User: The target is a bacteriocin immunity protein from Streptococcus: MEKKRQRLYDVIRQAYDYPENRENVALSQLLLAASNRLIKHSNPLLVAYQLNQDVDNYLLDNDILLPKSLCRFKQSLEKYILEEASSV

The starting binder is a nanobody: EVQLVESGGGLVQPGGSLTLSCAASGFTITDALMAWYRQAPGKKRELVAYIEDEDMTNYMKSVKGRFTISRDNAKNSVYLQMNSLRAEDTAVYYCAALDLQERELYWGQGTLVTVSS

Structure prediction before any mutation:
């Protein structure tokens, strides 16, 4: 459980450390909210699903294609979801 | 009803090639993350490759450059081209679909790939 939580936290932190994401108020708020859910012991897989949906909705709502600053993040998040969903 | 049916597994010599197919029904493959997993005897099931919208692909390190995941949206099918096969690629290979809306991972029954002299 702690390793699964730490892996997702690292995915979020790396996205937040990317300057374009940190300086984007909407994106930084989504990332911080997901991090807070992990700290408060929410189920990591559910946090990952919600974060993925929130980022997709942000992009759709603003008519934005996936920026380079989020490419690695999206791939890491999808990989996390696939791996953790398969273990249950 | 969601169904995933794999085919194309078999016995092949090291260095050989196989193409695995996965025919999907009950949903449209572009609405899911489509993936291949494998499970070798005595090992845990592991993610091999996946394909997302816009045909972006990802692979585990040990198969990168040797395996290619692809899809044919008209046939609602996903493929895994396996080249330069090695003994350590021996496993049951599973097609999987992750429905992000329902938050469900659906599985095929698997197809056996044996790489042996």
């Amino acid at each position: 459980m702690e390793k699964k939580r730490q892996r997702l936290y690292d995915v979020i932190r790396q996205a937040y450390d990317y300057p374009e994401n940190r300086e984007n108020v909407a994106l930084s708020q989504l990332l911080l909210a997901a991090s807070n859910r992990l700290i408060k012991h929410s189920n990591p897989l559910l946090v990952a699903y919600q974060l993925n949906q929130d980022v997709d909705n942000y992009l759709l709502d603003n008519d934005i294609l996936l920026p380079k600053s989020l490419c690695r993040f999206k791939q890491s998040l999808e990989k996390y979801i696939l791996e953790e969903a398969s273990s249950v | 009803e969601v169904q995933l049916v794999e085919s194309g597994g078999g016995l092949v010599q090291p260095g050989g090639s196989l193409t695995l197919s996965c025919a999907a029904s009950g949903f449209t493959i572009t609405d899911a993350l489509m993936a291949w997993y494998r499970q070798a005897p005595g090992k845990k099931r592991e993610l091999v490759a996946y394909i997302e919208d816009e045909d972006m692909t990802n692979y585990m390190k040990s198969v990168k450059g040797r395996f290619t995941i692809s899809r044919d949206n008209a046939k609602n099918s996903v493929y895994l081209q396996m080249n330069s096969l090695r003994a350590e690629d021996t496993a049951v290979y599973y097609c999987a679909a992750l429905d992000l809306q329902e938050r469900e991972l659906y599985w095929g029954q698997g197809t056996l790939v044996t790489v042996s002299s």

Where do they meet?

Expert: All structures here are predictions, and every effect on binding is computed from them rather than measured. Numbering runs sequentially along each chain, with no antibody scheme.

The site is largely helical. The binder's L33, L47, Y50 and L98 surround target L82, whose backbone hydrogen-bonds to binder Y37. In CDR3, L98, L100 and R103 meet target Y49, while L105 and framework W107 lie against target S86. Each variant is compared with the working design, the best binder so far.

User: Binder Y50, in CDR2, hydrogen-bonds to the backbone of target Q75 and touches E78, K79 and L82, while binder L100 rests on target Y49. Is Y to T at position 50, with L to T at position 100, a predicted improvement?

Expert: No, a large step backward. No reliable binding arrangement emerges. Both threonines offer less nonpolar surface, but this pair cannot show which matters.

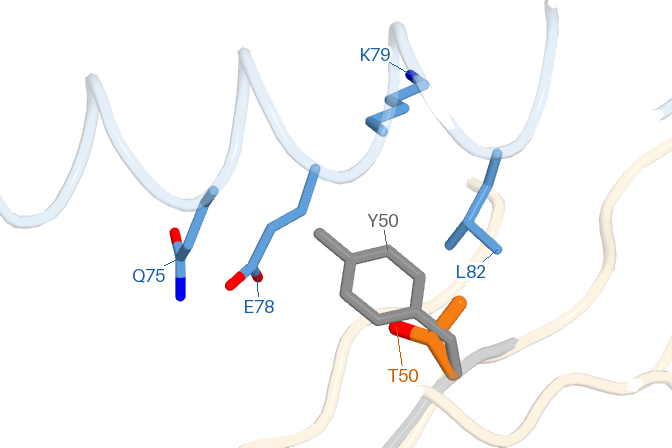
Y to T at position 50, overlaid on the earlier pose, with the old side chain gray, the new orange, and target Q75, E78, K79 and L82 blue. These views use one predicted model apiece and draw its polar contacts as dashes; the text follows the consensus of the predictions, so the two can differ.

User: Should Y to T at position 50 alone, replacing that same ring, be avoided?

Expert: Yes, predicted binding drops sharply, again without a dependable pose. This mutation is damaging by itself, probably because threonine cannot reach across the helix as tyrosine does.

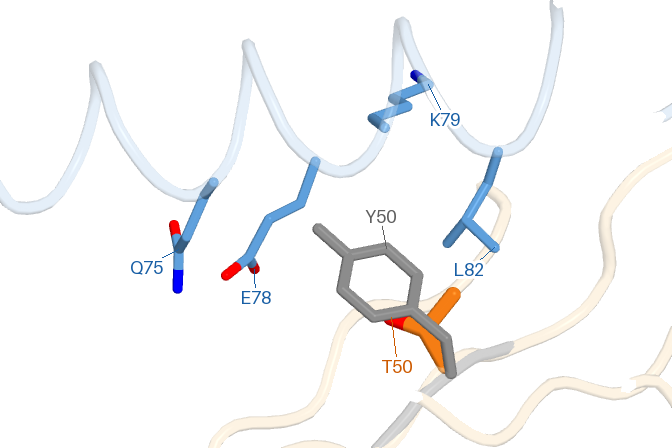
Y to T at position 50, overlaid on the earlier pose beside target Q75, E78, K79 and L82.

User: Binder N58, in CDR2, touches target Q75, and E104, in CDR3, has no lasting contact. Is N to D at position 58, with E to K at position 104, an upgrade or a downgrade?

Expert: A large predicted upgrade, and both mutations enter the working design. D58 only grazes target K79, and K104 still has no steady partner. Binder Y50 gains a hydrogen bond to target E78, and binder M56 settles against target L66 and K74. Binder Y50 and L98 lose their packing with target K79 and I81, respectively. Aspartate may suit the nearby lysine's charge, but neither mutation can be credited alone.

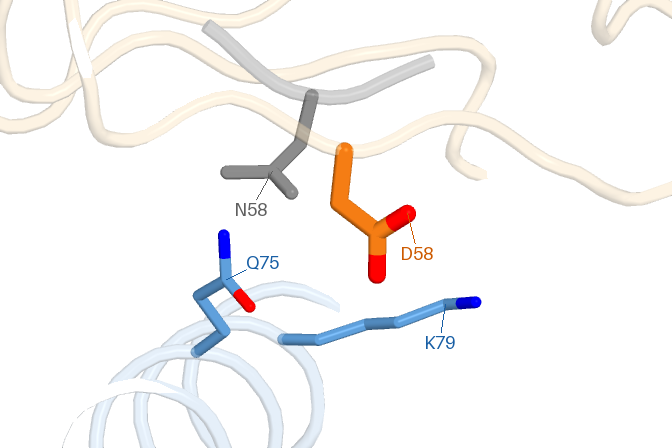
N to D at position 58, with target Q75 and K79.

User: Binder L105 lies against target A85 and S86. Is L to K at position 105 tighter, looser or the same?

Expert: Much looser in the prediction, with no settled placement. These small residues probably suit a nonpolar neighbour better than a charged one.

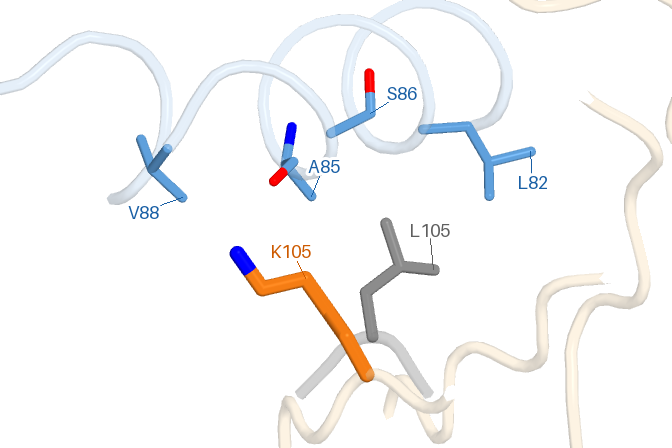
L to K at position 105, overlaid on the earlier pose near target A85 and S86.

User: Binder L33, in CDR1, contacts target E78 and L82, and binder D58 grazes target K79. Does L to T at position 33, with D to N at position 58, improve on the working design?

Expert: No, it is modelled as far worse, and its pose is uncertain. Threonine may cover target L82 poorly, though restoring N58 could also contribute.

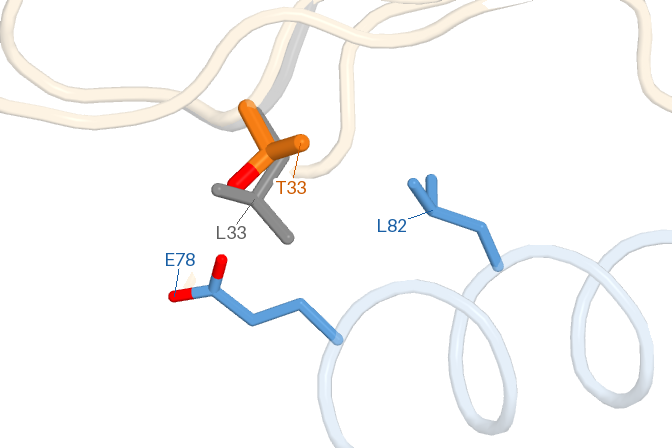
L to T at position 33, overlaid on the earlier pose by target E78 and L82.

User: Binder L98 touches both Y49 and L82 of the target. Should L to A at position 98 be avoided?

Expert: Yes, expected binding falls steeply. Alanine scarcely reaches target L82, and the nanobody shifts. Binder Y50 loses its hydrogen bond and packing with target E78, and binder M56 leaves target L66. Leucine seems to brace the wider interface.

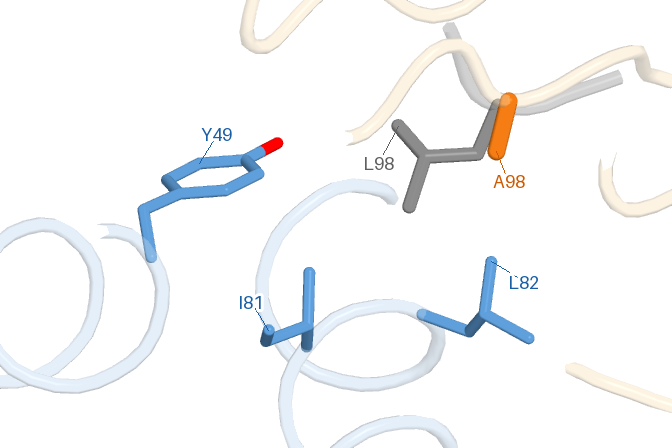
L to A at position 98, with target Y49, I81 and L82.

User: Binder E52, in CDR2, sits near the like-charged target E78, and binder R103 leans on target Y49. Is E to G at position 52, with R to P at position 103, an upgrade or a downgrade?

Expert: A major predicted downgrade, with no trustworthy pose. Glycine may loosen CDR2, or proline may distort CDR3; the effects cannot be separated.

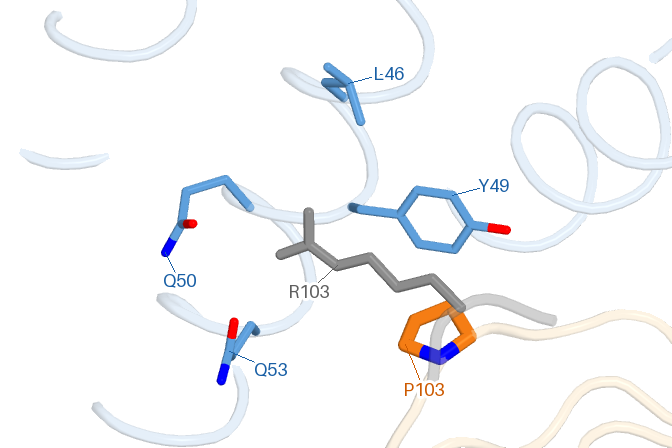
R to P at position 103, overlaid on the earlier pose near target Y49 and Q53.

User: Return to binder L33, against target E78 and L82, and binder D58, near target K79. What is the verdict on L to D at position 33 with D to N at position 58?

Expert: Far looser, as computed, and the placement is unresolved. Aspartate would put a negative charge beside target E78 and remove nonpolar cover, although position 58 again clouds the cause.

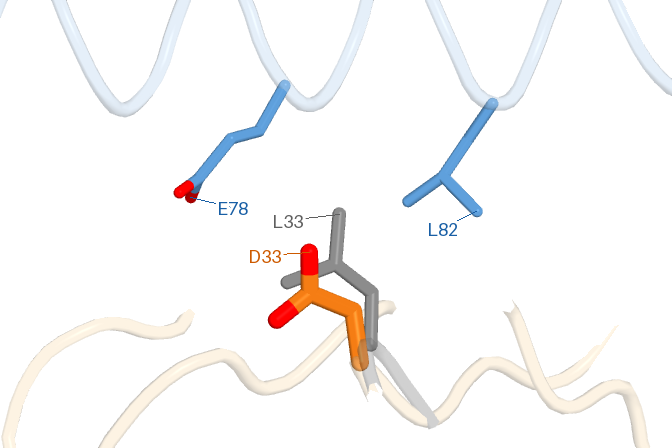
L to D at position 33, overlaid on the earlier pose by target E78 and L82.

User: Is L to N at position 33, with L to Y at position 105, an improvement? The first leucine meets target E78 and L82, the second A85 and S86.

Expert: No, a big predicted step backward, without a convincing complex. Asparagine may be too polar, tyrosine too bulky, or both.

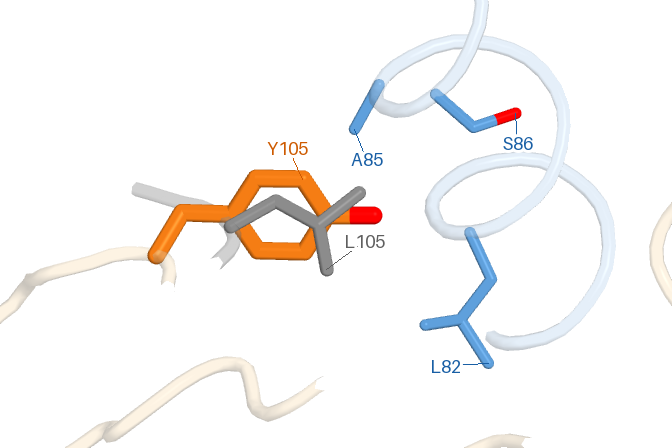
L to Y at position 105, overlaid on the earlier pose near target L82, A85 and S86.

User: Should L to F at position 98, replacing the leucine against target Y49 and L82, be avoided?

Expert: Yes, modelled binding drops heavily, and no clear pose remains. Since alanine also fares badly, this spot appears to need leucine's size and shape as well as its nonpolar character.

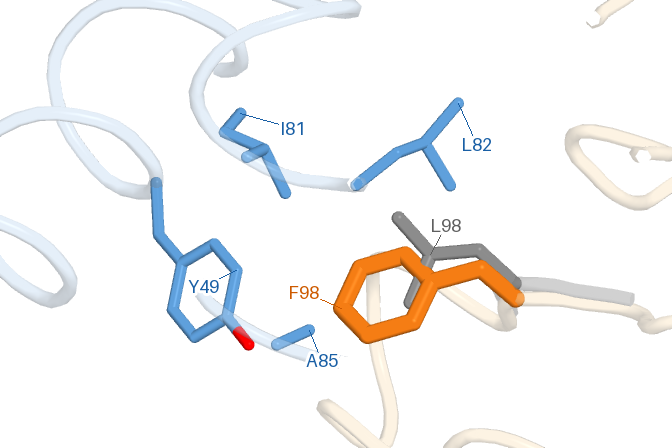
L to F at position 98, with target Y49, I81, L82 and A85.

User: Binder Y59, in CDR2, lightly contacts target K79, and binder L100 rests on target Y49. Is Y to D at position 59, with L to P at position 100, an upgrade or a downgrade?

Expert: A steep downgrade in the prediction. The pose is too uncertain for contacts to explain it, though proline could bend CDR3 away from target Y49, and losing the tyrosine could unsettle CDR2.

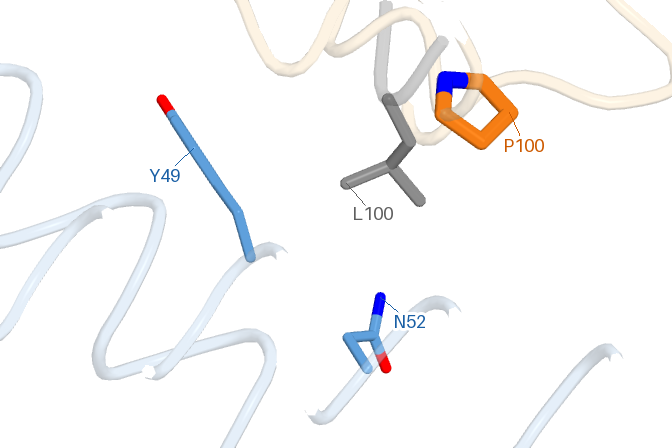
L to P at position 100, with target Y49 and N52.

User: Binder Y50 hydrogen-bonds to target E78 and the Q75 backbone and touches L82, while binder R103 meets target Y49. Is Y to I at position 50, with R to F at position 103, tighter, looser or the same?

Expert: Predicted to be much looser, with no reliable docking. Isoleucine, like threonine, lacks tyrosine's reach, which may be enough to explain it. The phenylalanine's share is unknown.

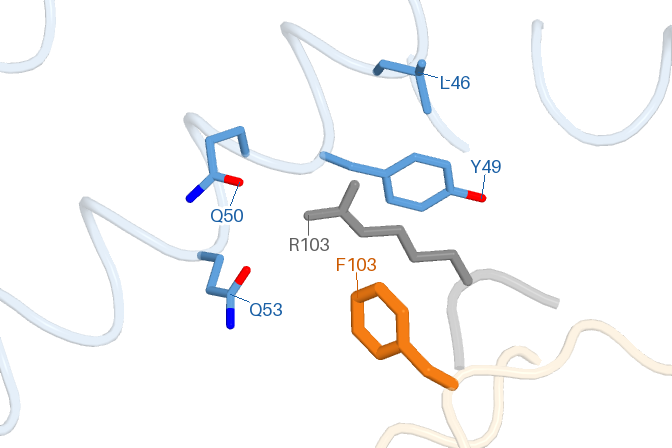
R to F at position 103, overlaid on the earlier pose near target Y49 and Q53.

User: Binder M56, in CDR2, nestles among target L66, K74 and Q75. Is M to D at position 56 an improvement?

Expert: No, a large computed setback. D56 sits near target E78, so the mutation likely trades useful packing for repulsion between acids.

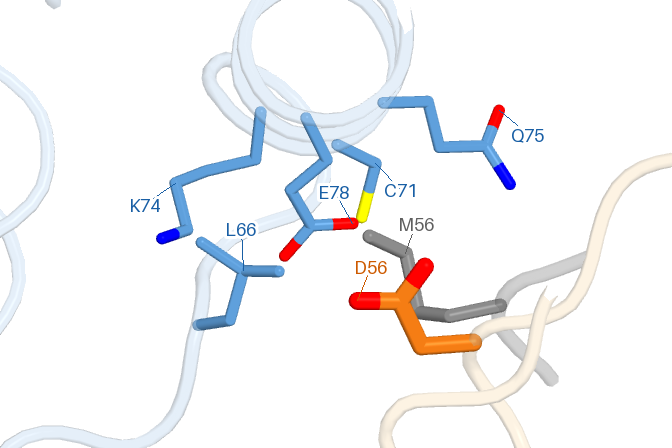
M to D at position 56, with target L66, K74, Q75 and E78.

User: Binder L98 and R103 both contact target Y49, and the leucine also meets target L82. Should L to Y at position 98, with R to A at position 103, be avoided?

Expert: Yes, predicted binding is far weaker, and the arrangement is unclear. Tyrosine may fit as poorly as phenylalanine at 98, while alanine would remove the arginine's packing.

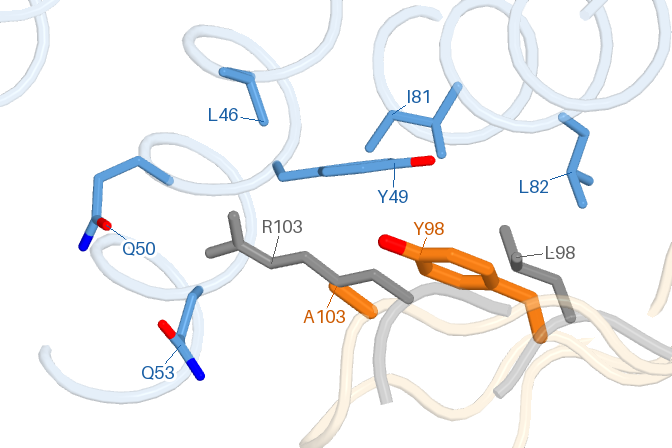
L to Y at position 98 and R to A at position 103, with target Y49, Q53, I81 and L82.

User: Binder E52 lies close to the acidic target E78. Is E to N at position 52 an upgrade or a downgrade?

Expert: A predicted upgrade, and it joins the working design. Binder N52 hydrogen-bonds to target E78 and rests against it, while binder M56 adds contact with target C71. The neutral amide probably replaces repulsion with a favorable polar pairing.

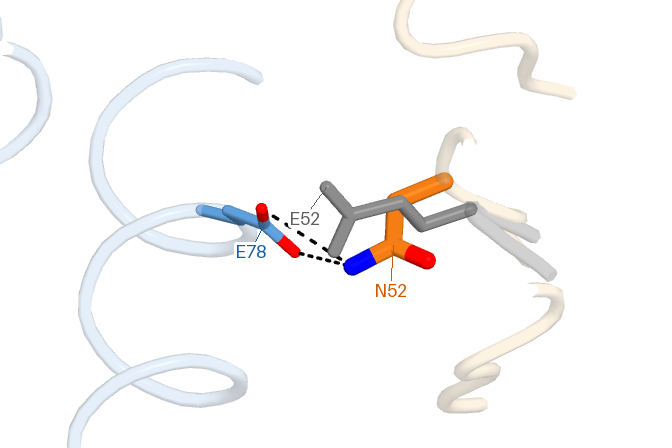
E to N at position 52, with target E78.

User: Binder L105 covers target A85 and S86. What is the verdict on L to D at position 105?

Expert: Much looser, by prediction. D105 makes no lasting contact. Binder Y59 loses a backbone hydrogen bond to target K79, binder L98 leaves target Y49, and binder D53 approaches the like-charged target E78. Binder Y50 gains contact with target K79 and a hydrogen bond to the Q75 backbone, apparently too little compensation. Either charge seems unsuitable at 105.

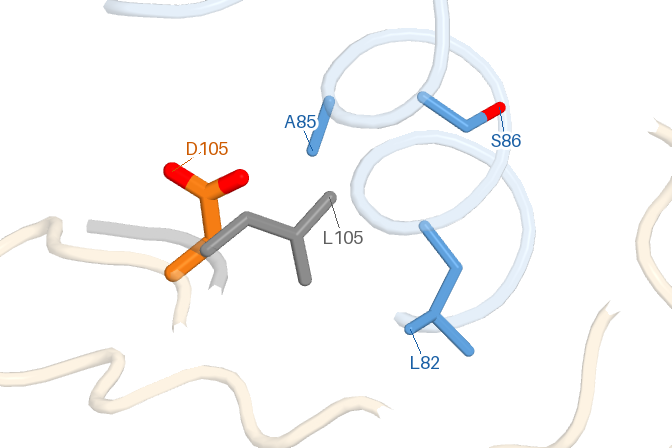
L to D at position 105, with target L82, A85 and S86.

User: Which design ranks highest overall?

Expert: The one combining E to N at position 52, N to D at position 58 and E to K at position 104. Its interface is confidently modelled, and its predicted binding is far better than the start's.

Its sequence is: EVQLVESGGGLVQPGGSLTLSCAASGFTITDALMAWYRQAPGKKRELVAYINDEDMTDYMKSVKGRFTISRDNAKNSVYLQMNSLRAEDTAVYYCAALDLQERKLYWGQGTLVTVSS

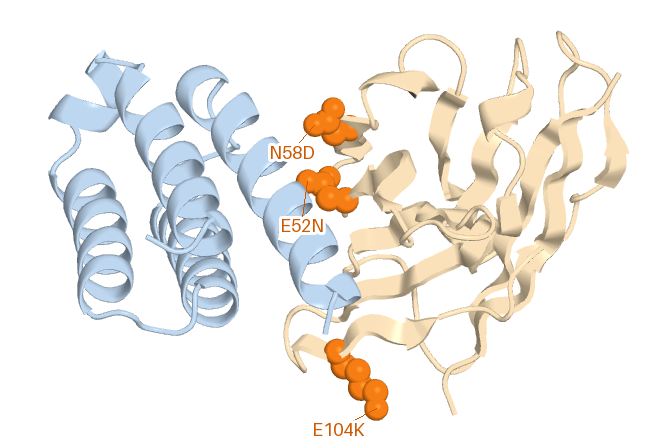
The whole final complex, with the target pale blue, the binder pale orange and side chains that differ from the start as orange spheres.

User: What does this target want from a binder?

Expert: The predictions favor well-fitted nonpolar packing around target L82 and Y49, with neutral hydrogen-bond partners for target E78. On the binder, single mutations support tyrosine at 50, asparagine at 52, methionine at 56, and leucine at 98 and 105. Binder D58 and K104 are favored as a pair. Keeping binder L33, L100 and R103 looks prudent, though they change only alongside other positions, and the framework contacts from Y37, L47 and W107 go untested.

The predictions disfavor acidic side chains facing target E78 and, on the binder, a short residue at 50, a much smaller or aromatic one at 98, and either charge at 105.